The target is a CARD domain-containing protein from Obtectomera.

Target sequence: MAMTVDVCACLSQHKSTLLRELCDTNVLDVLVKKGLFSVNDLEVITSASGNEKCNYFIEVVSKQSGVKLQELCAVLNNECPKLAKELMNDRRKYVINGK

Starting binder sequence: SPSPLDDLVLMLLMLGNEIKKEESEFGKMMKEAMEAEDAAESLAKKLKEIASDPKKAKEFINFLKNIAKKSKNKEMFEEAIELFKEFIAQN

Here is the predicted structure of the unmutated complex.
């Protein structure tokens, strides 16, 4: 549950990369094939404009149960390696001791 | 401050399909955790258990090293090993 919230927050911080991956890869088709997204989700995201594509995608991710989270992360790593790397790097960003 | 356990859990979720293919005791343990109702919480719990036993911790590091040798994601597995070592050092 908390990890899903953290993933969604990271996706929101990386919308430009997310948008590029949604447009340039087969990630949505793979997510539908694996049952993580519905055909309706694919249709809505495909027809939406840039920011709306990202927001709808993130909303669907936010509803994923813990059971589906591993498969989602694996699909992102396999289909969207740049986005996956940004998510893992962003999770580890820490600036408190930057002085 | 960043939590090396939370970072490790996310990384293992990303690597999960390769980990779950392993027929060893750790592969089966990780598969069970990743397929639980809350995979992230279940993984965190198993990782804490492994980290609390120095012999199991060493065996788990070797488990990840062996996958890394044959994986296209070698660098991610090596980073996961470092995160696990960091977690142990903090606890």
């Amino acid at each position: 549950m908390a990890m899903t919230v953290d993933v969604c927050a990271c996706l929101s911080q990386h919308k430009s990369t997310l948008l590029r991956e949604l447009c340039d890869t087969n990630v949505l088709d793979v997510l539908v094939k694996k049952g993580l997204f519905s055909v309706n989700d694919l249709e809505v995201i495909t027809s939406a404009s840039g920011n709306e594509k990202c927001n709808y995608f993130i909303e669907v991710v936010s509803k994923q149960s813990g059971v589906k989270l591993q498969e989602l992360c694996a699909v992102l790593n396999n289909e969207c390696p740049k986005l996956a790397k940004e998510l893992m790097n962003d999770r580890r960003k820490y600036v408190i001791n930057g002085k | 401050s960043p939590s090396p356990l939370d970072d490790l859990v996310l990384m293992l979720l990303m690597l999960g399909n390769e980990i779950k293919k392993e027929e060893s005791e750790f592969g089966k343990m990780m598969k069970e955790a990743m397929e639980a109702e809350d995979a992230a919480e279940s993984l965190a719990k198993k990782l804490k258990e492994i980290a609390s036993d120095p012999k199991k911790a060493k065996e788990f590091i070797n488990f990840l090293k062996n996958i890394a040798k044959k994986s296209k994601n070698k660098e991610m597995f090596e980073e996961a090993i470092e995160l696990f070592k960091e977690f142990i050092a903090q606890n």

All structures and effects on binding described here come from a prediction model, and none has been measured in a laboratory.

Q: What happens if the starting binder takes Pro4 to Ile, Asp6 to Ser and Glu41 to Asn? Pro4 in helix 1 and Glu41 in helix 3 have no lasting contact with the target, and the binder's Asp6 only grazes target Met3 and Arg91.

A: The variant scores far below the start, which remains the running best. It cannot be placed reliably on the target, and the sparse original contacts do not explain why.

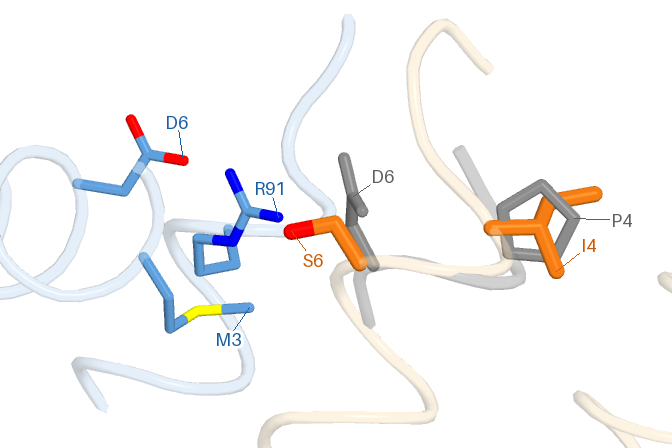
Asp6 to Ser and Pro4 to Ile on the earlier pose near target Met3, Asp6 and Arg91, with old side chains gray, new ones orange and target residues blue. Only one of the repeated predictions is pictured each time, with dashes for its possible hydrogen bonds; the text follows the consensus of the predictions, so the two can differ.

Q: What about Asp7 to Met and Asn17 to Asp in helix 1, with Glu79 to Asp in helix 5? Asp7 rests against target Arg92, Glu79 forms a salt bridge with that arginine, and Asn17 hydrogen-bonds to target Gln70.

A: The modelled interaction gets stronger, and this becomes the running best. The binder shifts, setting Met7 against target Cys10, Leu87 and Tyr94, and Pro2 against target Cys10 and Gln13. Asp17 keeps the hydrogen bond, while Asp79 touches target Met88 and pairs with Arg91. Methionine plausibly suits its largely nonpolar surroundings, but no single replacement can take the credit.

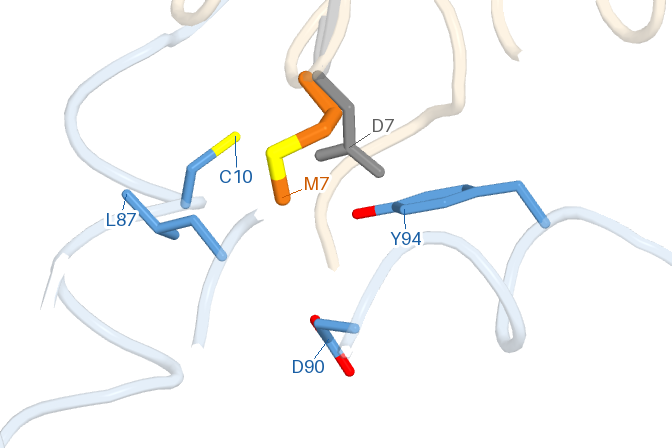
Asp7 to Met, overlaid on the new pose beside target Cys10, Leu87, Asp90 and Tyr94.

Q: Pro2, in the binder's opening loop, now lies against target Ala9, Cys10 and Gln13. How does Pro2 to Glu fare?

A: It is predicted to destabilize the complex greatly. Glu2 merely brushes target Asp6 and Tyr94, and the binder's Asp6 loses a backbone hydrogen bond and sits near the like charge of target Asp6. Lost proline packing and charge repulsion may both contribute.

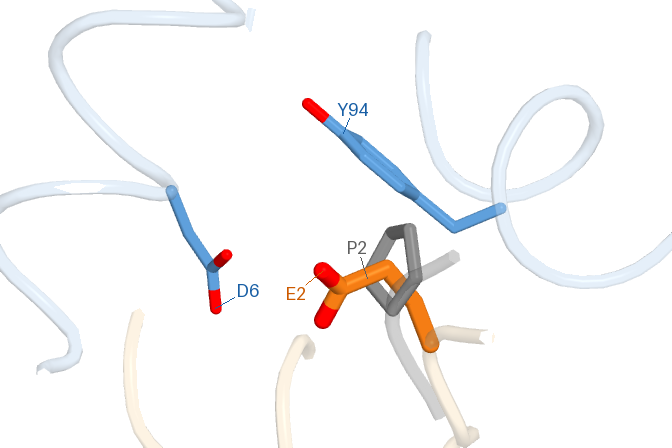
Pro2 to Glu, overlaid on the new pose beside target Asp6 and Tyr94.

Q: Lys20 in binder helix 1 hydrogen-bonds to target Gln70. What follows from Lys20 to Ser?

A: The modelled interaction gets much weaker, and no dependable binding arrangement emerges. Serine can also form hydrogen bonds, but it is probably too short to span the gap that lysine crosses.

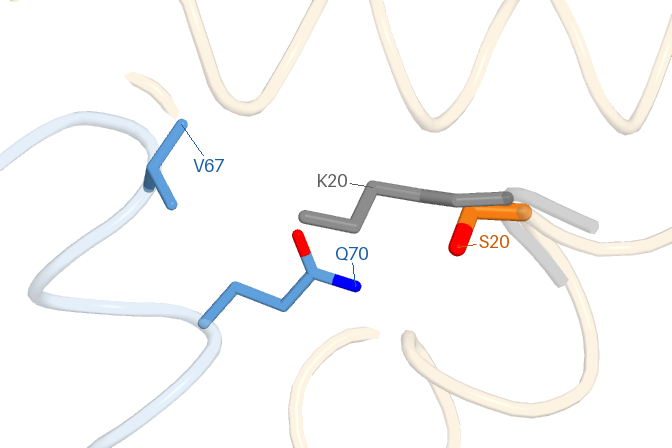
Lys20 to Ser beside target Val67 and Gln70.

Q: The binder's Asp6, in helix 1, touches target Val5 and Asp6 and hydrogen-bonds to the latter's backbone. What does Asp6 to Tyr do?

A: This variant scores far below the running best. Tyr6 settles against target Met3 and Tyr94, the binder moves, and its Pro2 leaves target Cys10 and Gln13. The bulky ring seems unable to stand in for a small hydrogen-bond acceptor.

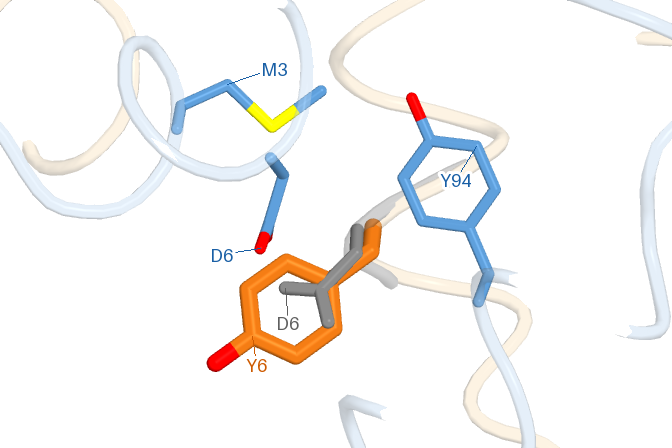
Asp6 to Tyr, overlaid on the new pose beside target Met3, Asp6 and Tyr94.

Q: Val9, a turn further along the same helix, sits against target Val5 and Val7. What is the effect of Val9 to Pro?

A: A large destabilization is predicted. Pro9 touches target Thr4 instead, and binder Pro2 and Leu5 lose earlier contacts. Proline lacks the backbone NH that helical hydrogen bonding uses, so it may distort this stretch.

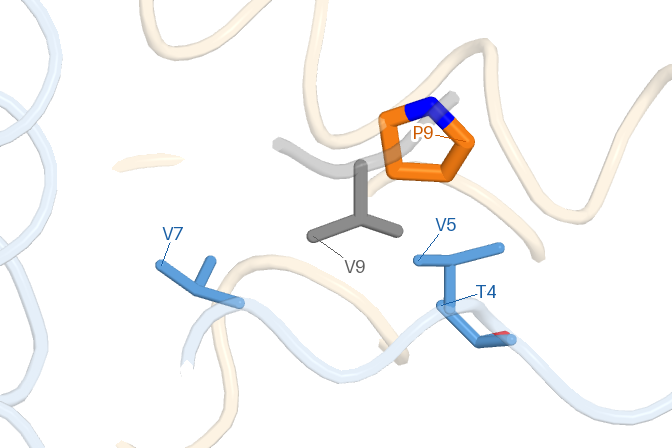
Val9 to Pro beside target Thr4, Val5 and Val7.

Q: Suppose the binder takes Pro2 to Lys, Gly16 to Leu and Glu86 to Ile. Pro2 contacts target Ala9, Cys10 and Gln13; Gly16 in helix 1 just reaches target Gln70; and Glu86 in helix 5 skims target Tyr94 and Val95. Where does this variant land?

A: It scores far below the running best, with no trustworthy placement. Losing Pro2 could be enough, given the glutamate result, though the other replacements may add to the damage.

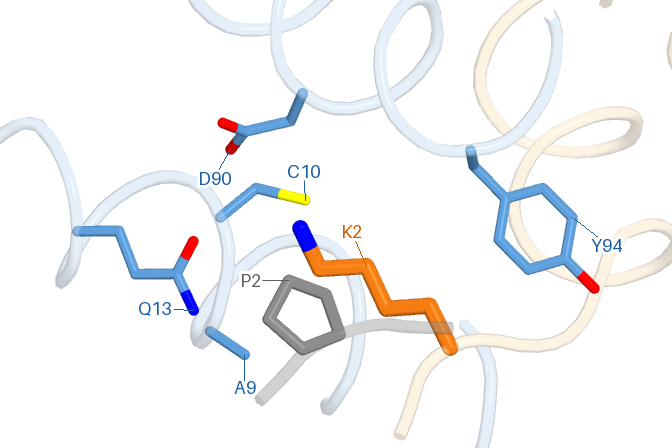
Pro2 to Lys beside target Ala9, Cys10, Gln13, Asp90 and Tyr94.

Q: In the running best, Pro4 at the start of helix 1 leans on target Tyr94. What does Pro4 to Ile do alone?

A: It is predicted to stabilize the complex and is carried forward. Ile4 makes only glancing contact with target Tyr94 and Lys99, so direct packing does not explain the gain; a changed helix start might. The same replacement appears in the first variant, a reminder that a group's outcome says little about each member.

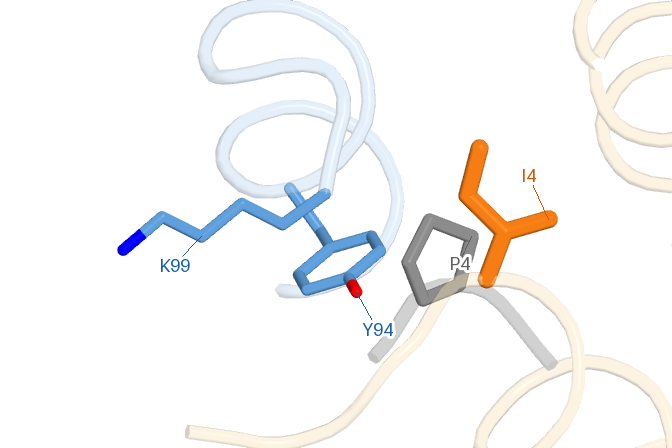
Pro4 to Ile beside target Tyr94 and Lys99.

Q: How do Ala39 to Gln in helix 3, and Leu83 to Met and Glu86 to Val in helix 5, fare together? The old residues touch target Gly66, Arg91 and Val95, respectively.

A: The modelled interaction gets far weaker. All three positions keep their partners, and Gln39 adds hydrogen bonds to the backbone of target Val67, Leu69 and Gln70. However, binder Asp17 loses its bond to Gln70, and binder Met14 leaves target Leu76 and Leu87. The new bonds may come at the expense of more valuable contacts.

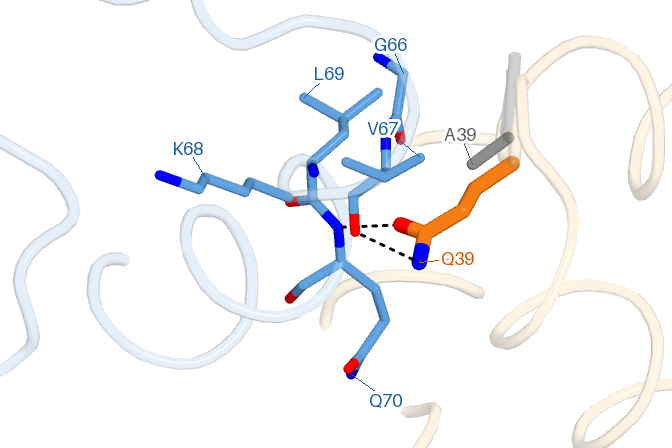
Ala39 to Gln beside the target stretch from Gly66 to Gln70.

Q: Glu35 in binder helix 2 rests on target Val67. What comes of reversing its charge with Glu35 to Arg?

A: The variant scores far below the running best, and its position on the target becomes uncertain. Contact with an uncharged valine does not explain this, although arginine's charge or bulk could disturb the binder locally.

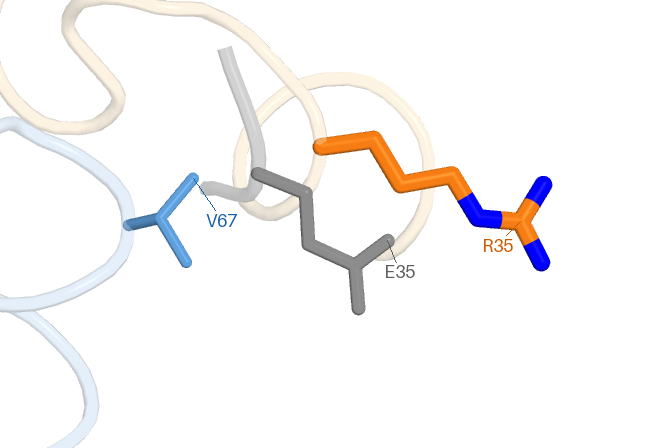
Glu35 to Arg beside target Val67.

Q: Ser3, in the binder's opening loop, hardly reaches target Lys99. What about Ser3 to Leu?

A: This replacement is predicted to destabilize the complex severely. Leu3 finds target Tyr94, but the neighboring Pro2 comes away from target Ala9, Cys10 and Gln13. The new hydrophobic contact appears to draw the loop out of a more useful position.

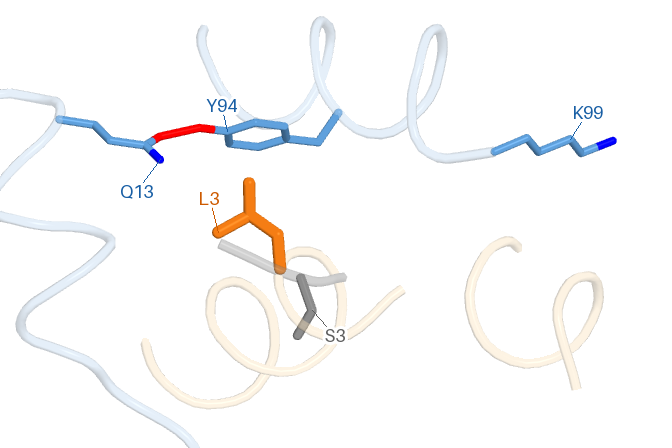
Ser3 to Leu beside target Gln13, Tyr94 and Lys99.

Q: Glu41 in binder helix 3 now touches target Thr4 and hydrogen-bonds to the backbone of target Val5. How does Glu41 to Asp compare?

A: The modelled interaction is essentially unchanged, and the running best keeps Glu41. Asp41 makes the same contacts, which suggests that either length can deliver the carboxylate.

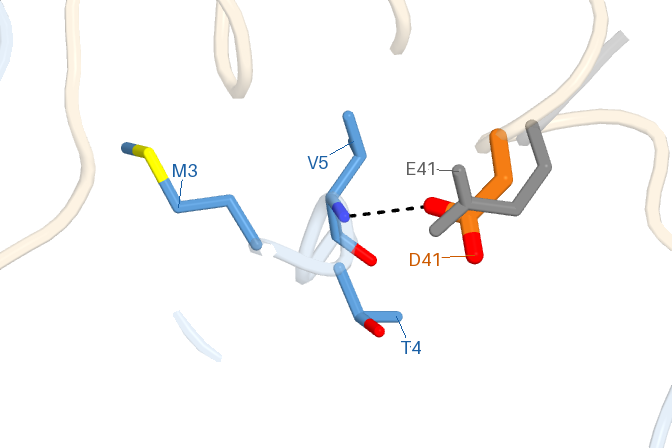
Glu41 to Asp beside target Met3, Thr4 and Val5.

Q: Met11 in binder helix 1 lies against target Met88. What happens with Met11 to Val?

A: The variant scores about level with the running best and is not carried forward. Val11 still reaches Met88, although some contacts elsewhere drop away. A smaller nonpolar side chain seems able to do much of methionine's job here.

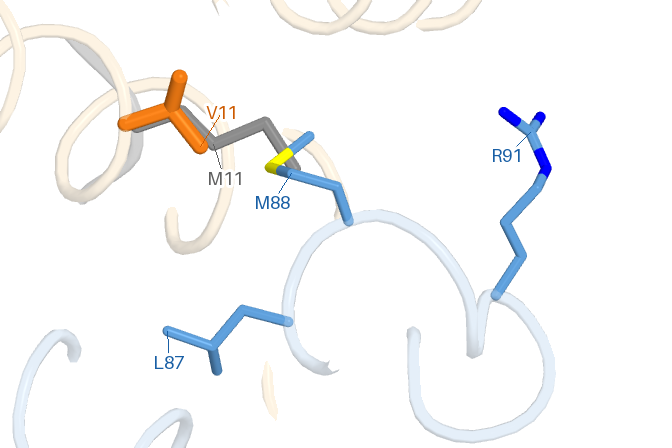
Met11 to Val beside target Leu87, Met88 and Arg91.

Q: And what does Met11 to Phe do at that same contact with target Met88?

A: The modelled interaction gets stronger, so Phe11 joins the running best. The ring covers both Leu87 and Met88 of the target, while binder Met7 trades target Leu87 for Arg91. A broad hydrophobic face probably fits this nonpolar patch more fully than methionine or valine does.

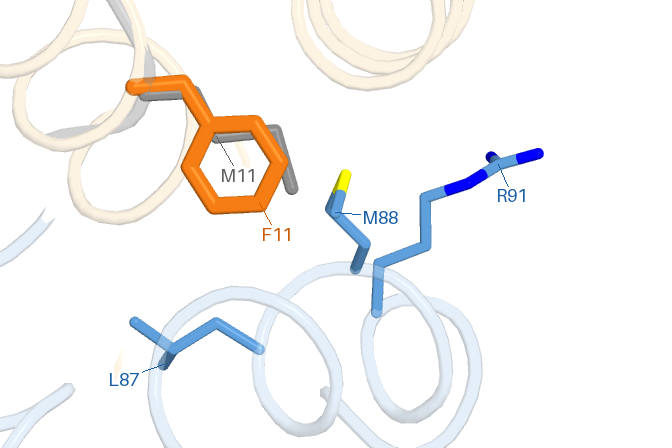
Met11 to Phe beside target Leu87, Met88 and Arg91.

Q: With the binder's ring now on target Leu87 and Met88, what does adding a hydroxyl through Phe11 to Tyr bring?

A: The variant scores below the running best, and Phe11 stays. Tyr11 keeps both contacts and hydrogen-bonds to the backbone of both residues, while binder Leu5 loses target Val5. Those bonds may not repay the cost of stripping water from the hydroxyl.

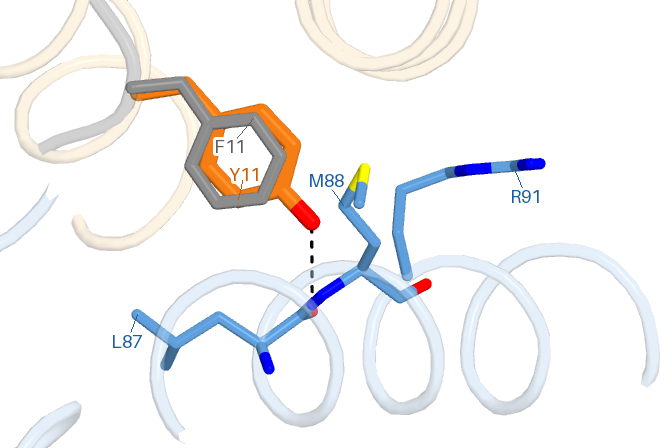
Phe11 to Tyr beside target Leu87, Met88 and Arg91.

Q: Consider Pro2 to Phe, Asp6 to His and Glu41 to Leu together. Binder Pro2 sits on target Ala9, Cys10 and Gln13, binder Asp6 bonds to the backbone of target Asp6, and binder Glu41 now only skims target Met3 and Val5. What is the result?

A: The combination is predicted to destabilize the complex greatly, leaving no convincing bound arrangement. The effects cannot be separated, but positions 2 and 6 have each already been sensitive to a single replacement.

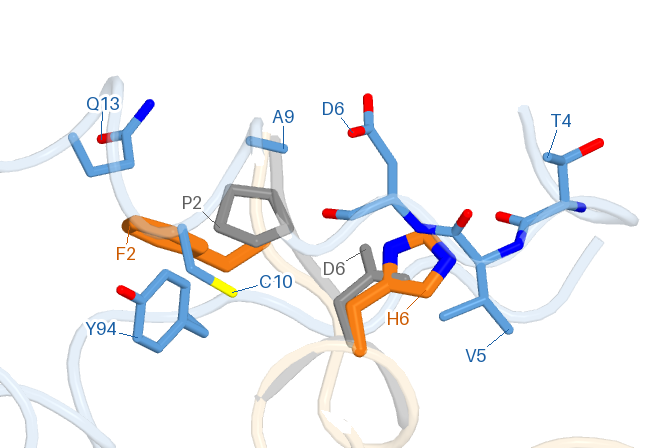
Pro2 to Phe and Asp6 to His on the earlier pose, near target residues including Val5, Asp6, Ala9, Cys10 and Gln13.

Q: What if the binder's loop meets target Ala9, Cys10 and Gln13 with a different nonpolar residue, through Pro2 to Leu alone?

A: The modelled interaction gets much weaker. Leu2 touches the same residues, but binder Ala36 loses its backbone hydrogen bond with target Gly66, and binder Ala44 leaves target Val5. Proline's compact, rigid ring may therefore matter beyond simply making contact.

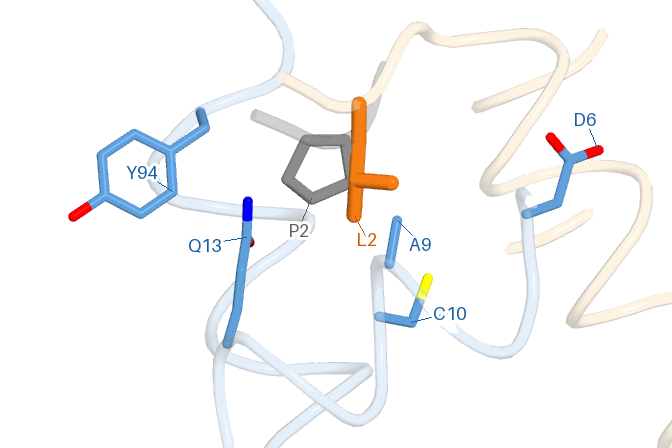
Pro2 to Leu beside target Asp6, Ala9, Cys10, Gln13 and Tyr94.

Q: How does the binder respond to Glu37 to Met, Glu75 to Met and Met76 to Ile? Glu37, in a loop, shares a backbone hydrogen bond with target Gly66. In helix 5, Glu75 and Met76 both touch target Met88, and Met76 also meets target Asn77.

A: This variant scores far below the running best and has no reliable placement. Branched isoleucine might fit poorly, or the lost charges might matter, but the cause is not isolated.

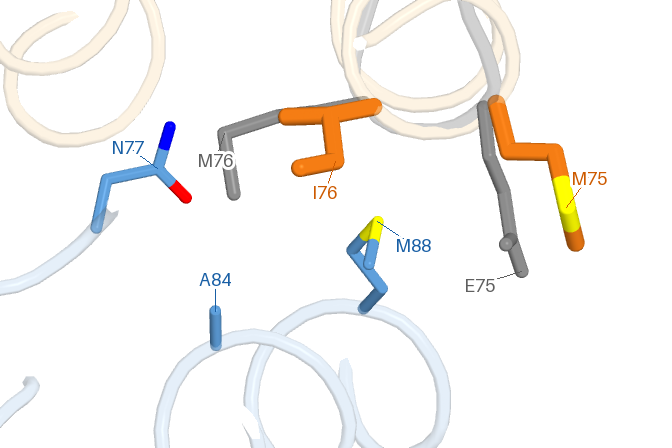
Met76 to Ile and Glu75 to Met on the earlier pose, near target Asn77, Ala84 and Met88.

The best design overall carries Pro4 to Ile, Asp7 to Met, Met11 to Phe, Asn17 to Asp and Glu79 to Asp. It scores far above the start, and its interface is predicted with confidence.

Final binder sequence: SPSILDMLVLFLLMLGDEIKKEESEFGKMMKEAMEAEDAAESLAKKLKEIASDPKKAKEFINFLKNIAKKSKNKEMFEDAIELFKEFIAQN

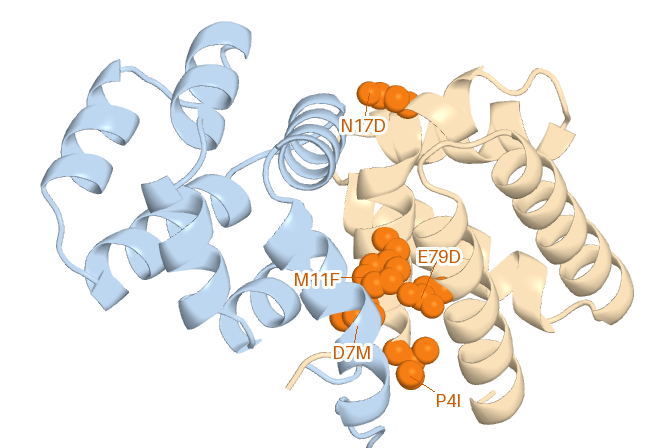
The whole final complex, with the target pale blue, the binder pale orange and side chains that differ from the start as orange spheres.

The predictions favor a binder whose first helix presents a hydrophobic face. Met7, Leu10, Phe11, Leu13 and Met14 cover a target surface that includes Cys10, Cys73, Leu87 and Met88, while binder Leu5 and Val9 meet target Val5. At position 11, an aromatic ring without a hydroxyl does best among the residues tried. Near the binder's tip, proline is favored at position 2 and isoleucine over proline at position 4.

Around this face, the favored design has a small acceptor at position 6 for the target's backbone, Asp17 and a long Lys20 for target Gln70, and Asp79 for target Arg91, though the replacements at 7, 17 and 79 are supported only as a group. The backbone of binder residues 36 and 37 holds target Gly66, binder Met76 rests on target Met88, and either acidic residue serves at position 41.

The predictions argue against replacing or dislodging binder Pro2, and against leucine at 3, tyrosine at 6, proline at 9, serine at 20 and arginine at 35. They also disfavor variants that gain hydrogen bonds while giving up established packing.